The target is a nuclear transport factor 2 family protein from Priestia megaterium, possibly a single domain of it. The site lay on its N-terminal tail and the adjoining helix, with nearby helices and strands at the edges. The binder was a nanobody, numbered sequentially along its chain rather than by an antibody scheme.

Target sequence: MNYLPLSIGGFFQFANDNNYKNFMGVFTKDAYVFDEKKKIKGIEAIEKWSENAIFNPNVKFKIKNYTEQGDRITVTVEVDGDFDKTDLPSPLLIDHRFKLRSGKIEELICSETKHITS

Starting nanobody: QVQLQESGGGLVAAGGSLRLSCAASGNSLKLYNIGWYRQAPGKERELVASILFYGMTNYADSVKGRFTISRDNAKNTVYLAMASLKPEDTAVYYCAAMKYDVDNDDVNDEANYDYWGQGTQVTVSS

Predicted starting complex, target first:
């Protein structure tokens, strides 16, 4: 049976459930997030990032697809929430590219999903 | 800390349908991975379907396309909808729960499922 590693599934599910404690538990202590050209390193910075990017704007994720390439897992999610959607695609699709260490998230890179338009 | 109770088993003709329920008490199933296991006479217990705490489902090849697992967290209940039943589906069906643990993600290992129901008999006649 195929499934996402529990830390990756937990990242999205705990965000959706506003489960702050278990959300932070999916990361390694030295984890790194790259979002909107900003580097966010370490648990304290990631906690602030998640408050601003996920929890305060009430972001909800719907997993659409995932792929594995080497030691990376890319999850494409549909994203909605309490943010300005002017000039954003509908639906908004964001790729989350994860690298794990010992089952926890060591690295996360967020980018807007590129679509093939033809 | 979680008590599981299966219901919905019984006798059904081949080609028929049944829906099993697994009601939980004592704690919410929200942070649990849930498996439906079955054991036919003279056979080892096998995992037939699972639903992970984040919603992903998996099925044994023998039941793919015929069985559907689902969960209703508001009712603290997991379901197994069984269609196109065959005599080979005759077994005692068990609901089992494994608490989410970020450090242990072997959700296919029966030994990681700490909580089990008593089982419900499904008998499919030809």
């Amino acid at each position: 049976m195929n499934y996402l590693p529990l830390s990756i599934g937990g990242f999205f599910q705990f965000a959706n459930d506003n489960n702050y404690k278990n959300f932070m538990g999916v990361f390694t202590k030295d984890a790194y997030v790259f979002d909107e050209k900003k580097k966010i390193k370490g648990i304290e910075a990631i906690e602030k990032w998640s408050e601003n990017a996920i929890f305060n704007p009430n972001v909800k994720f719907k997993i659409k697809n995932y792929t594995e390439q080497g030691d990376r897992i890319t999850v494409t999610v549909e994203v909605d929430g309490d943010f300005d959607k002017t000039d954003l695609p509908s639906p908004l699709l964001i790729d989350h590219r994860f690298k794990l260490r010992s089952g926890k998230i060591e690295e996360l890179i967020c980018s807007e999903t590129k679509h093939i338009t033809s | 800390q979680v008590q599981l109770q299966e219901s919905g088993g019984g006798l059904v003709a081949a080609g028929g349908s049944l829906r099993l329920s697994c009601a939980a008490s004592g704690n919410s199933l929200k942070l649990y991975n849930i498996g439906w296991y079955r054991q036919a006479p003279g056979k080892e217990r096998e995992l037939v379907a699972s639903i992970l705490f984040y919603g992903m489902t998996n099925y044994a090849d023998s039941v793919k396309g015929r069985f559907t697992i689902s969960r209703d967290n508001a009712k603290n209940t997991v379901y197994l909808a069984m269609a196109s039943l065959k005599p080979e589906d005759t077994a005692v069906y068990y609901c089992a729960a494994m608490k989410y643990d970020v450090d242990n993600d072997d959700v296919n290992d029966e030994a990681n499922y700490d909580y089990w129901g008593q089982g419900t008999q499904v008998t499919v006649s030809s």

All structures and outcomes here were computed, and none was tested in the laboratory. Each mutant was built on the current lead, the best design up to that point, and compared with it.

## Mutant 1: V107R

Val107, in the nanobody's CDR3, rested against the target's Tyr3 and Leu6. Replacing it with arginine was predicted to be very harmful. No reliable binding pose emerged, probably because a long, charged side chain suited this hydrophobic spot poorly.

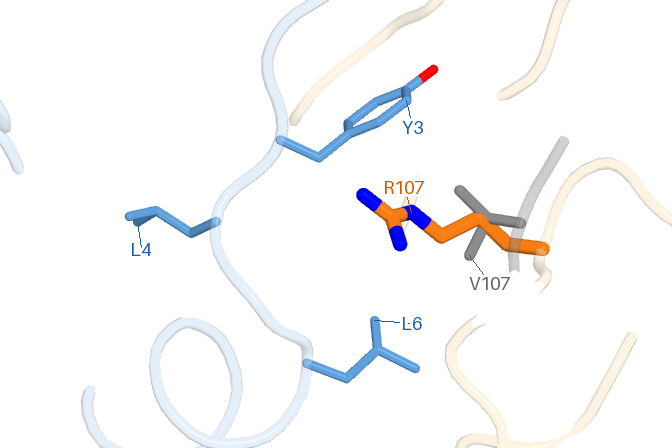
V107R beside target Tyr3, Leu4 and Leu6, with the old side chain gray, the new one orange and target residues blue. In every panel, a dashed line is a polar contact in that particular model; a bond that most other predictions lack is treated as absent in the text.

## Mutant 2: V102L

Val102 in CDR3 touched the target's Ser7 and Lys104. The leucine mutant was a better predicted binder and became the current lead. Leu102 kept those partners and also reached target Leu6, suggesting that the extra carbon extended the hydrophobic packing.

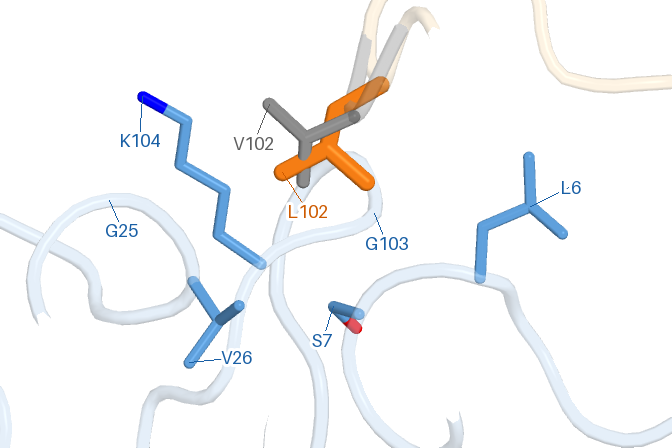
V102L with target Leu6, Ser7, Val26 and Lys104.

## Mutant 3: Y54F

In CDR2, Tyr54 hydrogen-bonded to the backbone of target Leu4 and lay against Leu4, Gly9 and Gln13. Phenylalanine was predicted to strengthen binding and was carried forward. The hydrogen bond disappeared, but the ring held its other contacts and added target Leu6. Nonpolar packing apparently mattered more than the hydroxyl, which is costly to strip of water.

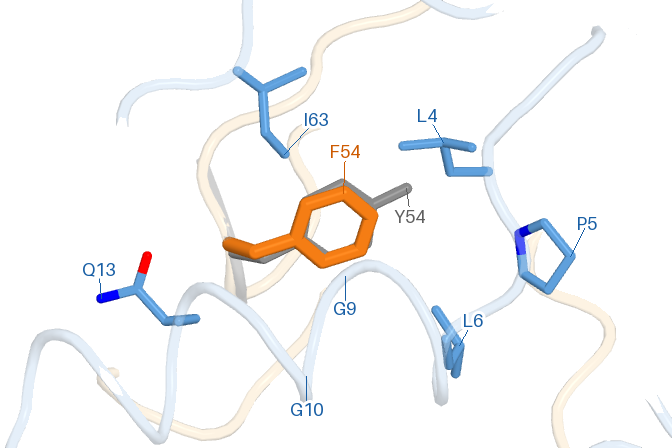
Y54F among target Leu4, Leu6, Gly9 and Gln13.

## Mutant 4: V107F

The nanobody's Val107, against target Tyr3 and Leu6, was next changed to phenylalanine. This was predicted to destabilize the complex severely, and the nanobody could not be placed with confidence. Since both a charged and a hydrophobic large residue had fared badly, limited room was the likely common cause.

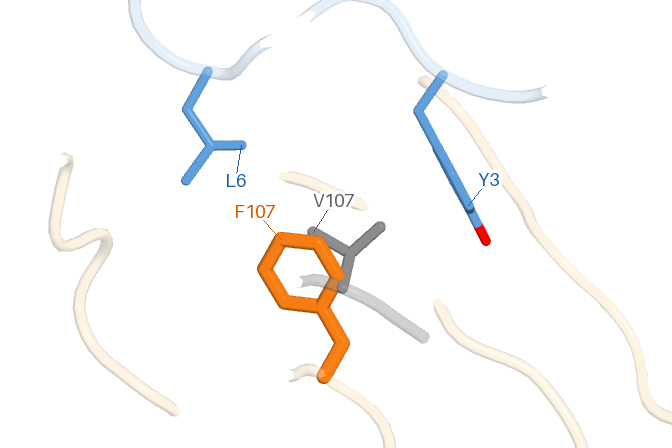
V107F next to target Tyr3 and Leu6.

## Mutant 5: D105Y

Asp105 in CDR3 hydrogen-bonded through its backbone to target Tyr3 and contacted Leu6. With tyrosine there, predicted binding was far weaker. The new residue touched target Leu6 and Gly103 but lost the bond to Tyr3. A side chain can influence where its backbone sits, so the replacement may have shifted the loop.

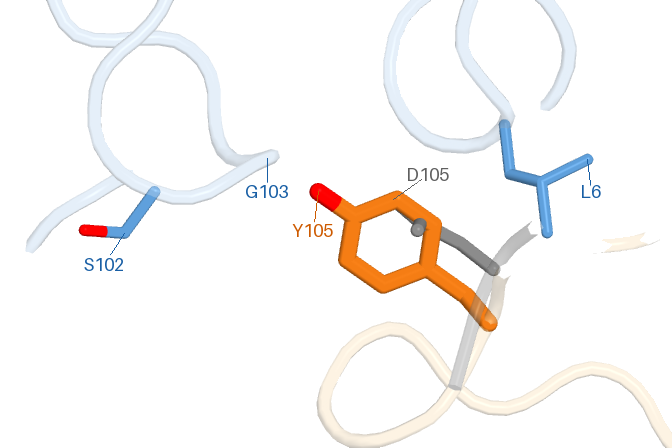
D105Y with target Leu6, Ser102 and Gly103.

## Mutant 6: M56I

Met56 of CDR2 lay against the target's Tyr3, Leu4 and Tyr66. Isoleucine gave a much poorer predicted binder. It only grazed Tyr66 and lost the others. Although similarly hydrophobic, isoleucine is shorter and branches near the backbone, so it probably lacked methionine's flexible reach.

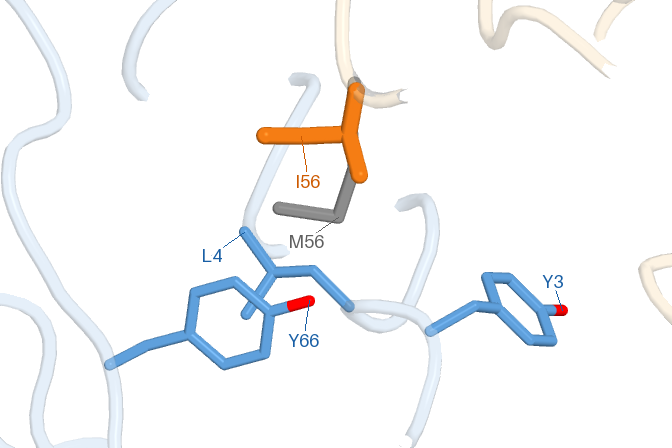
M56I near target Tyr3, Leu4 and Tyr66.

## Mutant 7: Y59W

Tyr59 in CDR2 made only glancing contact with target Met1. Tryptophan was predicted to be harmless but offered no clear gain, and the current lead stayed. The larger ring was just as marginal to Met1, consistent with a position at the rim of the interface.

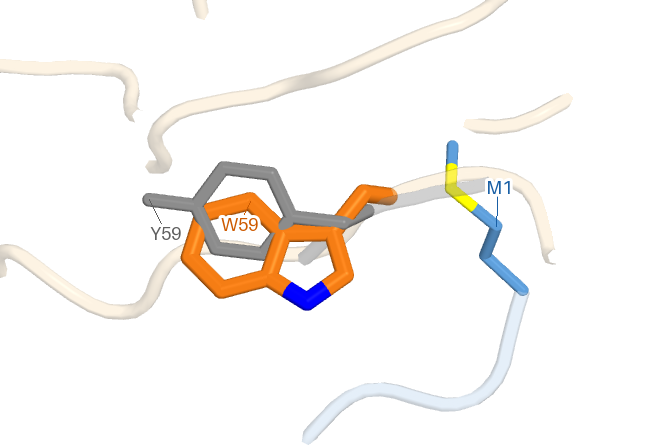
Y59W beside target Met1.

## Mutant 8: F54L

The nanobody's Phe54 sat among target Leu4, Leu6, Gly9 and Gln13. Swapping it for leucine was predicted to weaken binding sharply. No dependable pose was found. Both tyrosine and phenylalanine had been accommodated, which pointed to a need for a flat ring beyond hydrophobicity alone.

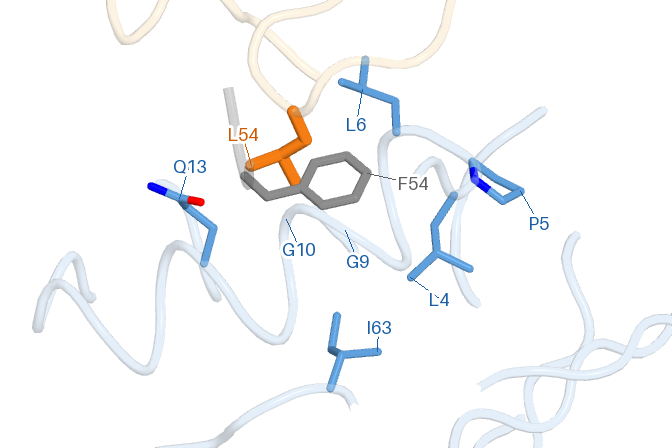
F54L among target Leu4, Leu6, Gly9 and Gln13.

## Mutant 9: F53L

Phe53 in CDR2 covered the target helix at Leu6, Gly10, Gln13 and Phe14. Leucine here was predicted to be highly harmful, leaving the binding geometry uncertain. Glycine has no side chain and leaves a shallow hollow on a helix, which a broad ring probably covered better than leucine could.

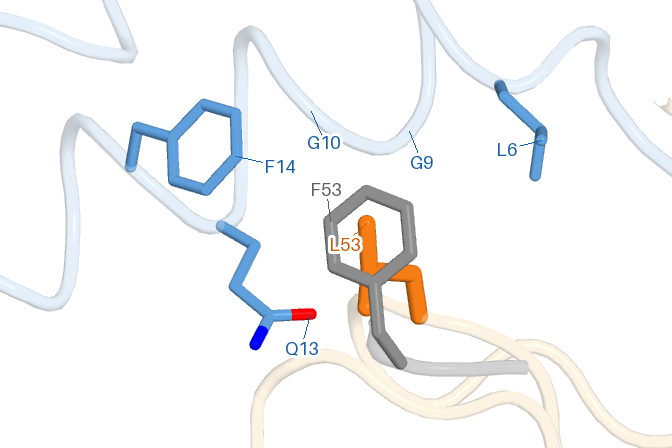
F53L facing target Leu6, Gly10, Gln13 and Phe14.

## Mutant 10: Y100G

Tyr100 of CDR3 leaned on the target's Leu6 and Phe14. The glycine mutant was a far poorer predicted binder and had no trustworthy pose. Removing the side chain presumably left a gap over those hydrophobic residues and may also have made the loop more flexible.

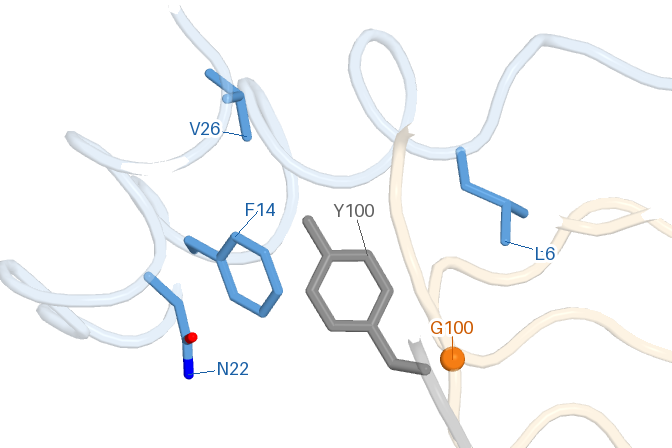
Y100G laid onto the earlier design's pose, with target Leu6, Phe14, Asn22 and Val26.

## Mutant 11: L52R

Leu52 in CDR2 was in contact with target Tyr3. Arginine was predicted to destabilize the complex greatly, and no convincing arrangement of the two proteins resulted. Its length, its charge or both likely disrupted the nonpolar packing around the target's tail.

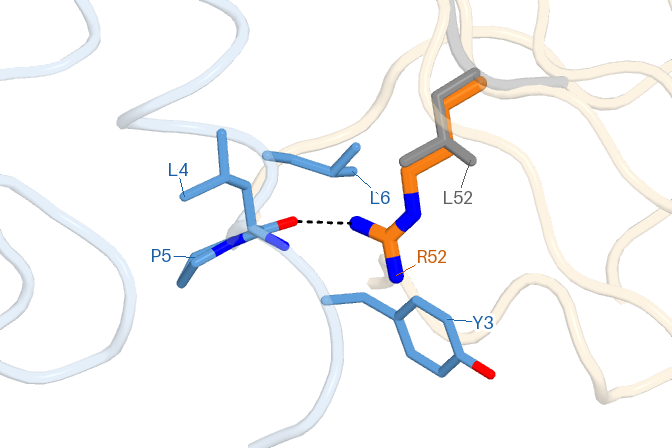
L52R with target Tyr3, Leu4, Pro5 and Leu6.

## Mutant 12: F53E

Glutamate replaced the nanobody's Phe53, the ring over target Leu6, Gly10, Gln13 and Phe14. Predicted binding fell steeply, again without a credible pose. Burying a charge would be costly, but uncharged leucine had also fared badly, so loss of the ring was the simplest explanation for both.

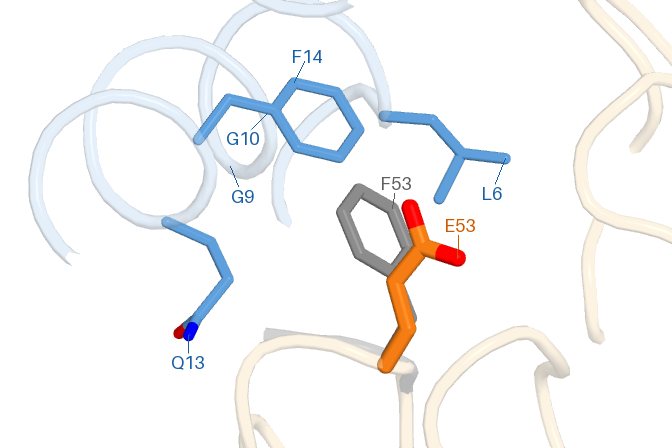
F53E laid onto the earlier design's pose, with target Leu6, Gly10, Gln13 and Phe14.

## Mutant 13: N58L

Asn58 of CDR2 had hydrogen-bonded to the backbone of target Asn2 in the starting design, but in the current lead it simply rested on Met1. Leucine was predicted to be helpful, and this mutant took over as the current lead. Leu58 touched target Tyr3 as well as Met1, whose largely nonpolar side chains probably preferred it to an amide.

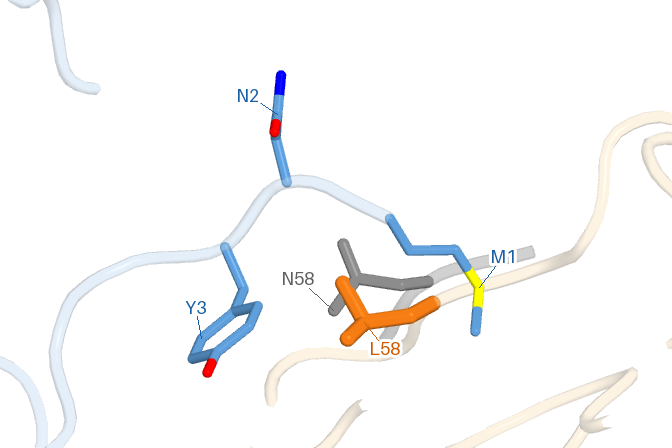
N58L alongside target Met1, Asn2 and Tyr3.

## Mutant 14: D105S

The nanobody's Asp105, with its backbone bond to target Tyr3 and its contact with Leu6, was changed to serine. This was predicted to weaken binding, though less than tyrosine had. Ser105 merely brushed Tyr3 and Leu6, and Leu31 in CDR1 lost its contact with target Phe14. With larger and smaller residues both losing the bond, aspartate seemed to help position the loop.

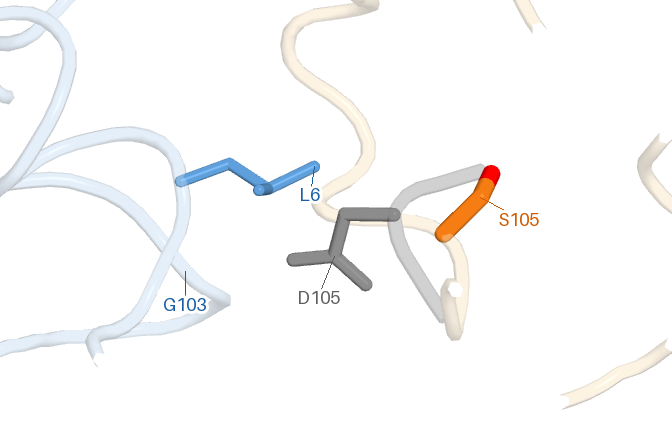
D105S near target Leu6 and Gly103.

## Mutant 15: F54L

Leucine again replaced the nanobody's Phe54, against target Leu4, Leu6, Gly9 and Gln13, this time with Leu58 present. As before, the replacement was predicted to be very harmful and yielded no reliable pose. The added packing at position 58 apparently could not make up for the ring.

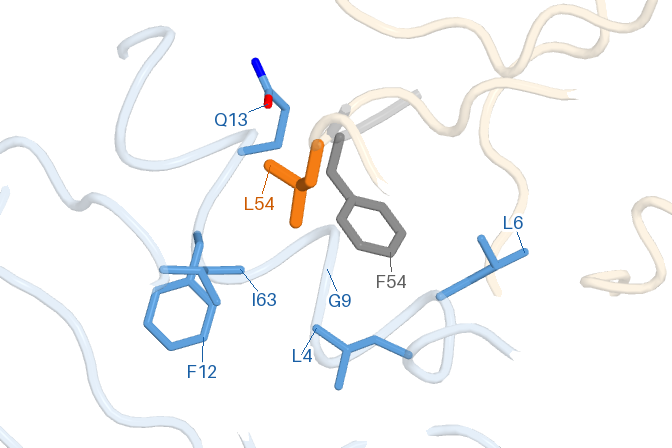
F54L with target Leu4, Leu6, Gly9, Phe12 and Gln13.

## Mutant 16: F54T

The same Phe54, spanning target Leu4, Leu6, Gly9 and Gln13, was replaced with threonine. The result was a much poorer predicted binder. Thr54 still met Gly9 and Gln13 but neither leucine, and the nanobody's Met56 also lost target Leu4. Like leucine, threonine probably could not fill the space a ring occupied.

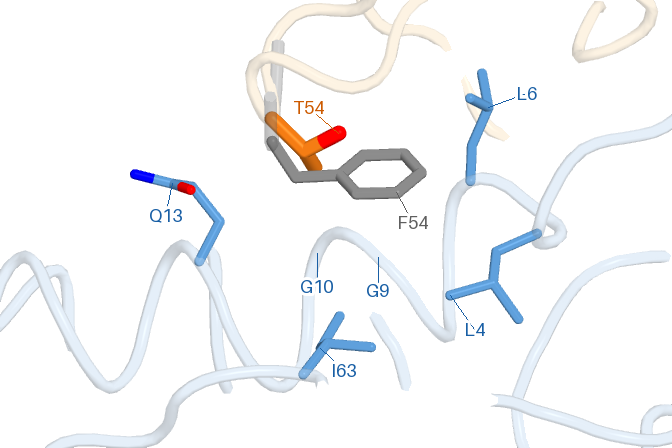
F54T among target Leu4, Leu6, Gly9 and Gln13.

## Mutant 17: L102S

Leu102 in CDR3 contacted the target's Leu6, Ser7 and Lys104. Serine was predicted to destabilize the complex substantially. It made no consistent contact with the target. Together with leucine's advantage over valine, this suggested that the position rewarded nonpolar reach.

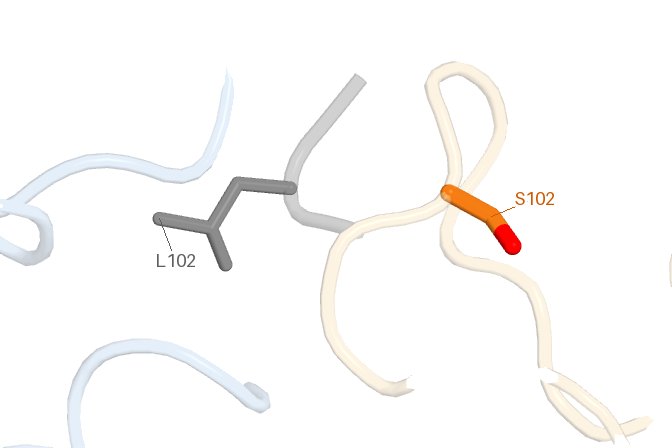
L102S with the old binder laid onto the new pose and no target residue close enough to be drawn.

## Mutant 18: D106F

Asp106 of CDR3 only skimmed target Tyr3. Phenylalanine in its place was predicted to weaken binding greatly, and the mutant was dropped. Phe106 itself hardly touched Tyr3 either. Elsewhere, the nanobody's Tyr100 and Asp105 gained hydrogen bonds to target Asn22 and Tyr3 respectively, and its Leu102 reached target Val26. These contacts did not explain the decline.

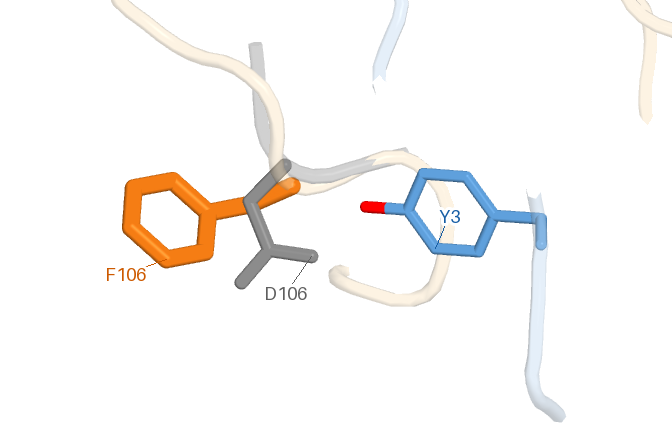
D106F beside target Tyr3.

## What the predictions favored

The best design overall carried V102L, Y54F and N58L. It was a far better predicted binder than the starting nanobody, and its interface was modelled with confidence.

Final nanobody: QVQLQESGGGLVAAGGSLRLSCAASGNSLKLYNIGWYRQAPGKERELVASILFFGMTLYADSVKGRFTISRDNAKNTVYLAMASLKPEDTAVYYCAAMKYDLDNDDVNDEANYDYWGQGTQVTVSS

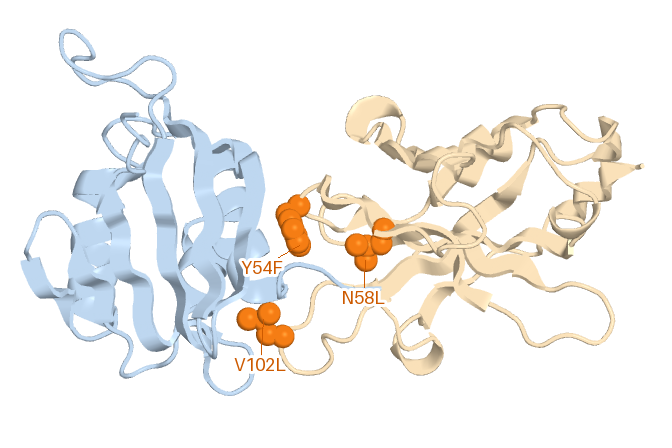
The whole final complex, with the target pale blue, the nanobody pale orange and the side chains that differ from the start shown as orange spheres.

The predictions favored close nonpolar packing around the target's Tyr3 and Leu6 and along its helix from Gly9 to Phe14. All three retained replacements added a contact with Tyr3 or Leu6. On the nanobody, they favored aromatic rings at positions 53 and 54, with phenylalanine ahead of tyrosine at 54, and keeping Tyr100 over target Leu6 and Phe14. Leucine suited positions 52, 58 and 102, flexible methionine suited 56, and compact valine suited 107. Asp105 was preferred too, probably for holding its backbone in reach of target Tyr3, while position 59 tolerated a larger ring without benefit.

The changes to avoid, by these predictions, were losing the rings at 53, 54 or 100, shortening the side chains at 56 or 102, placing arginine at 52 or anything bulky at 107, and putting tyrosine or serine at 105 or phenylalanine at 106. Hydrophobicity alone was not enough: the favored side chains also had the length and shape to fit their patch of the target.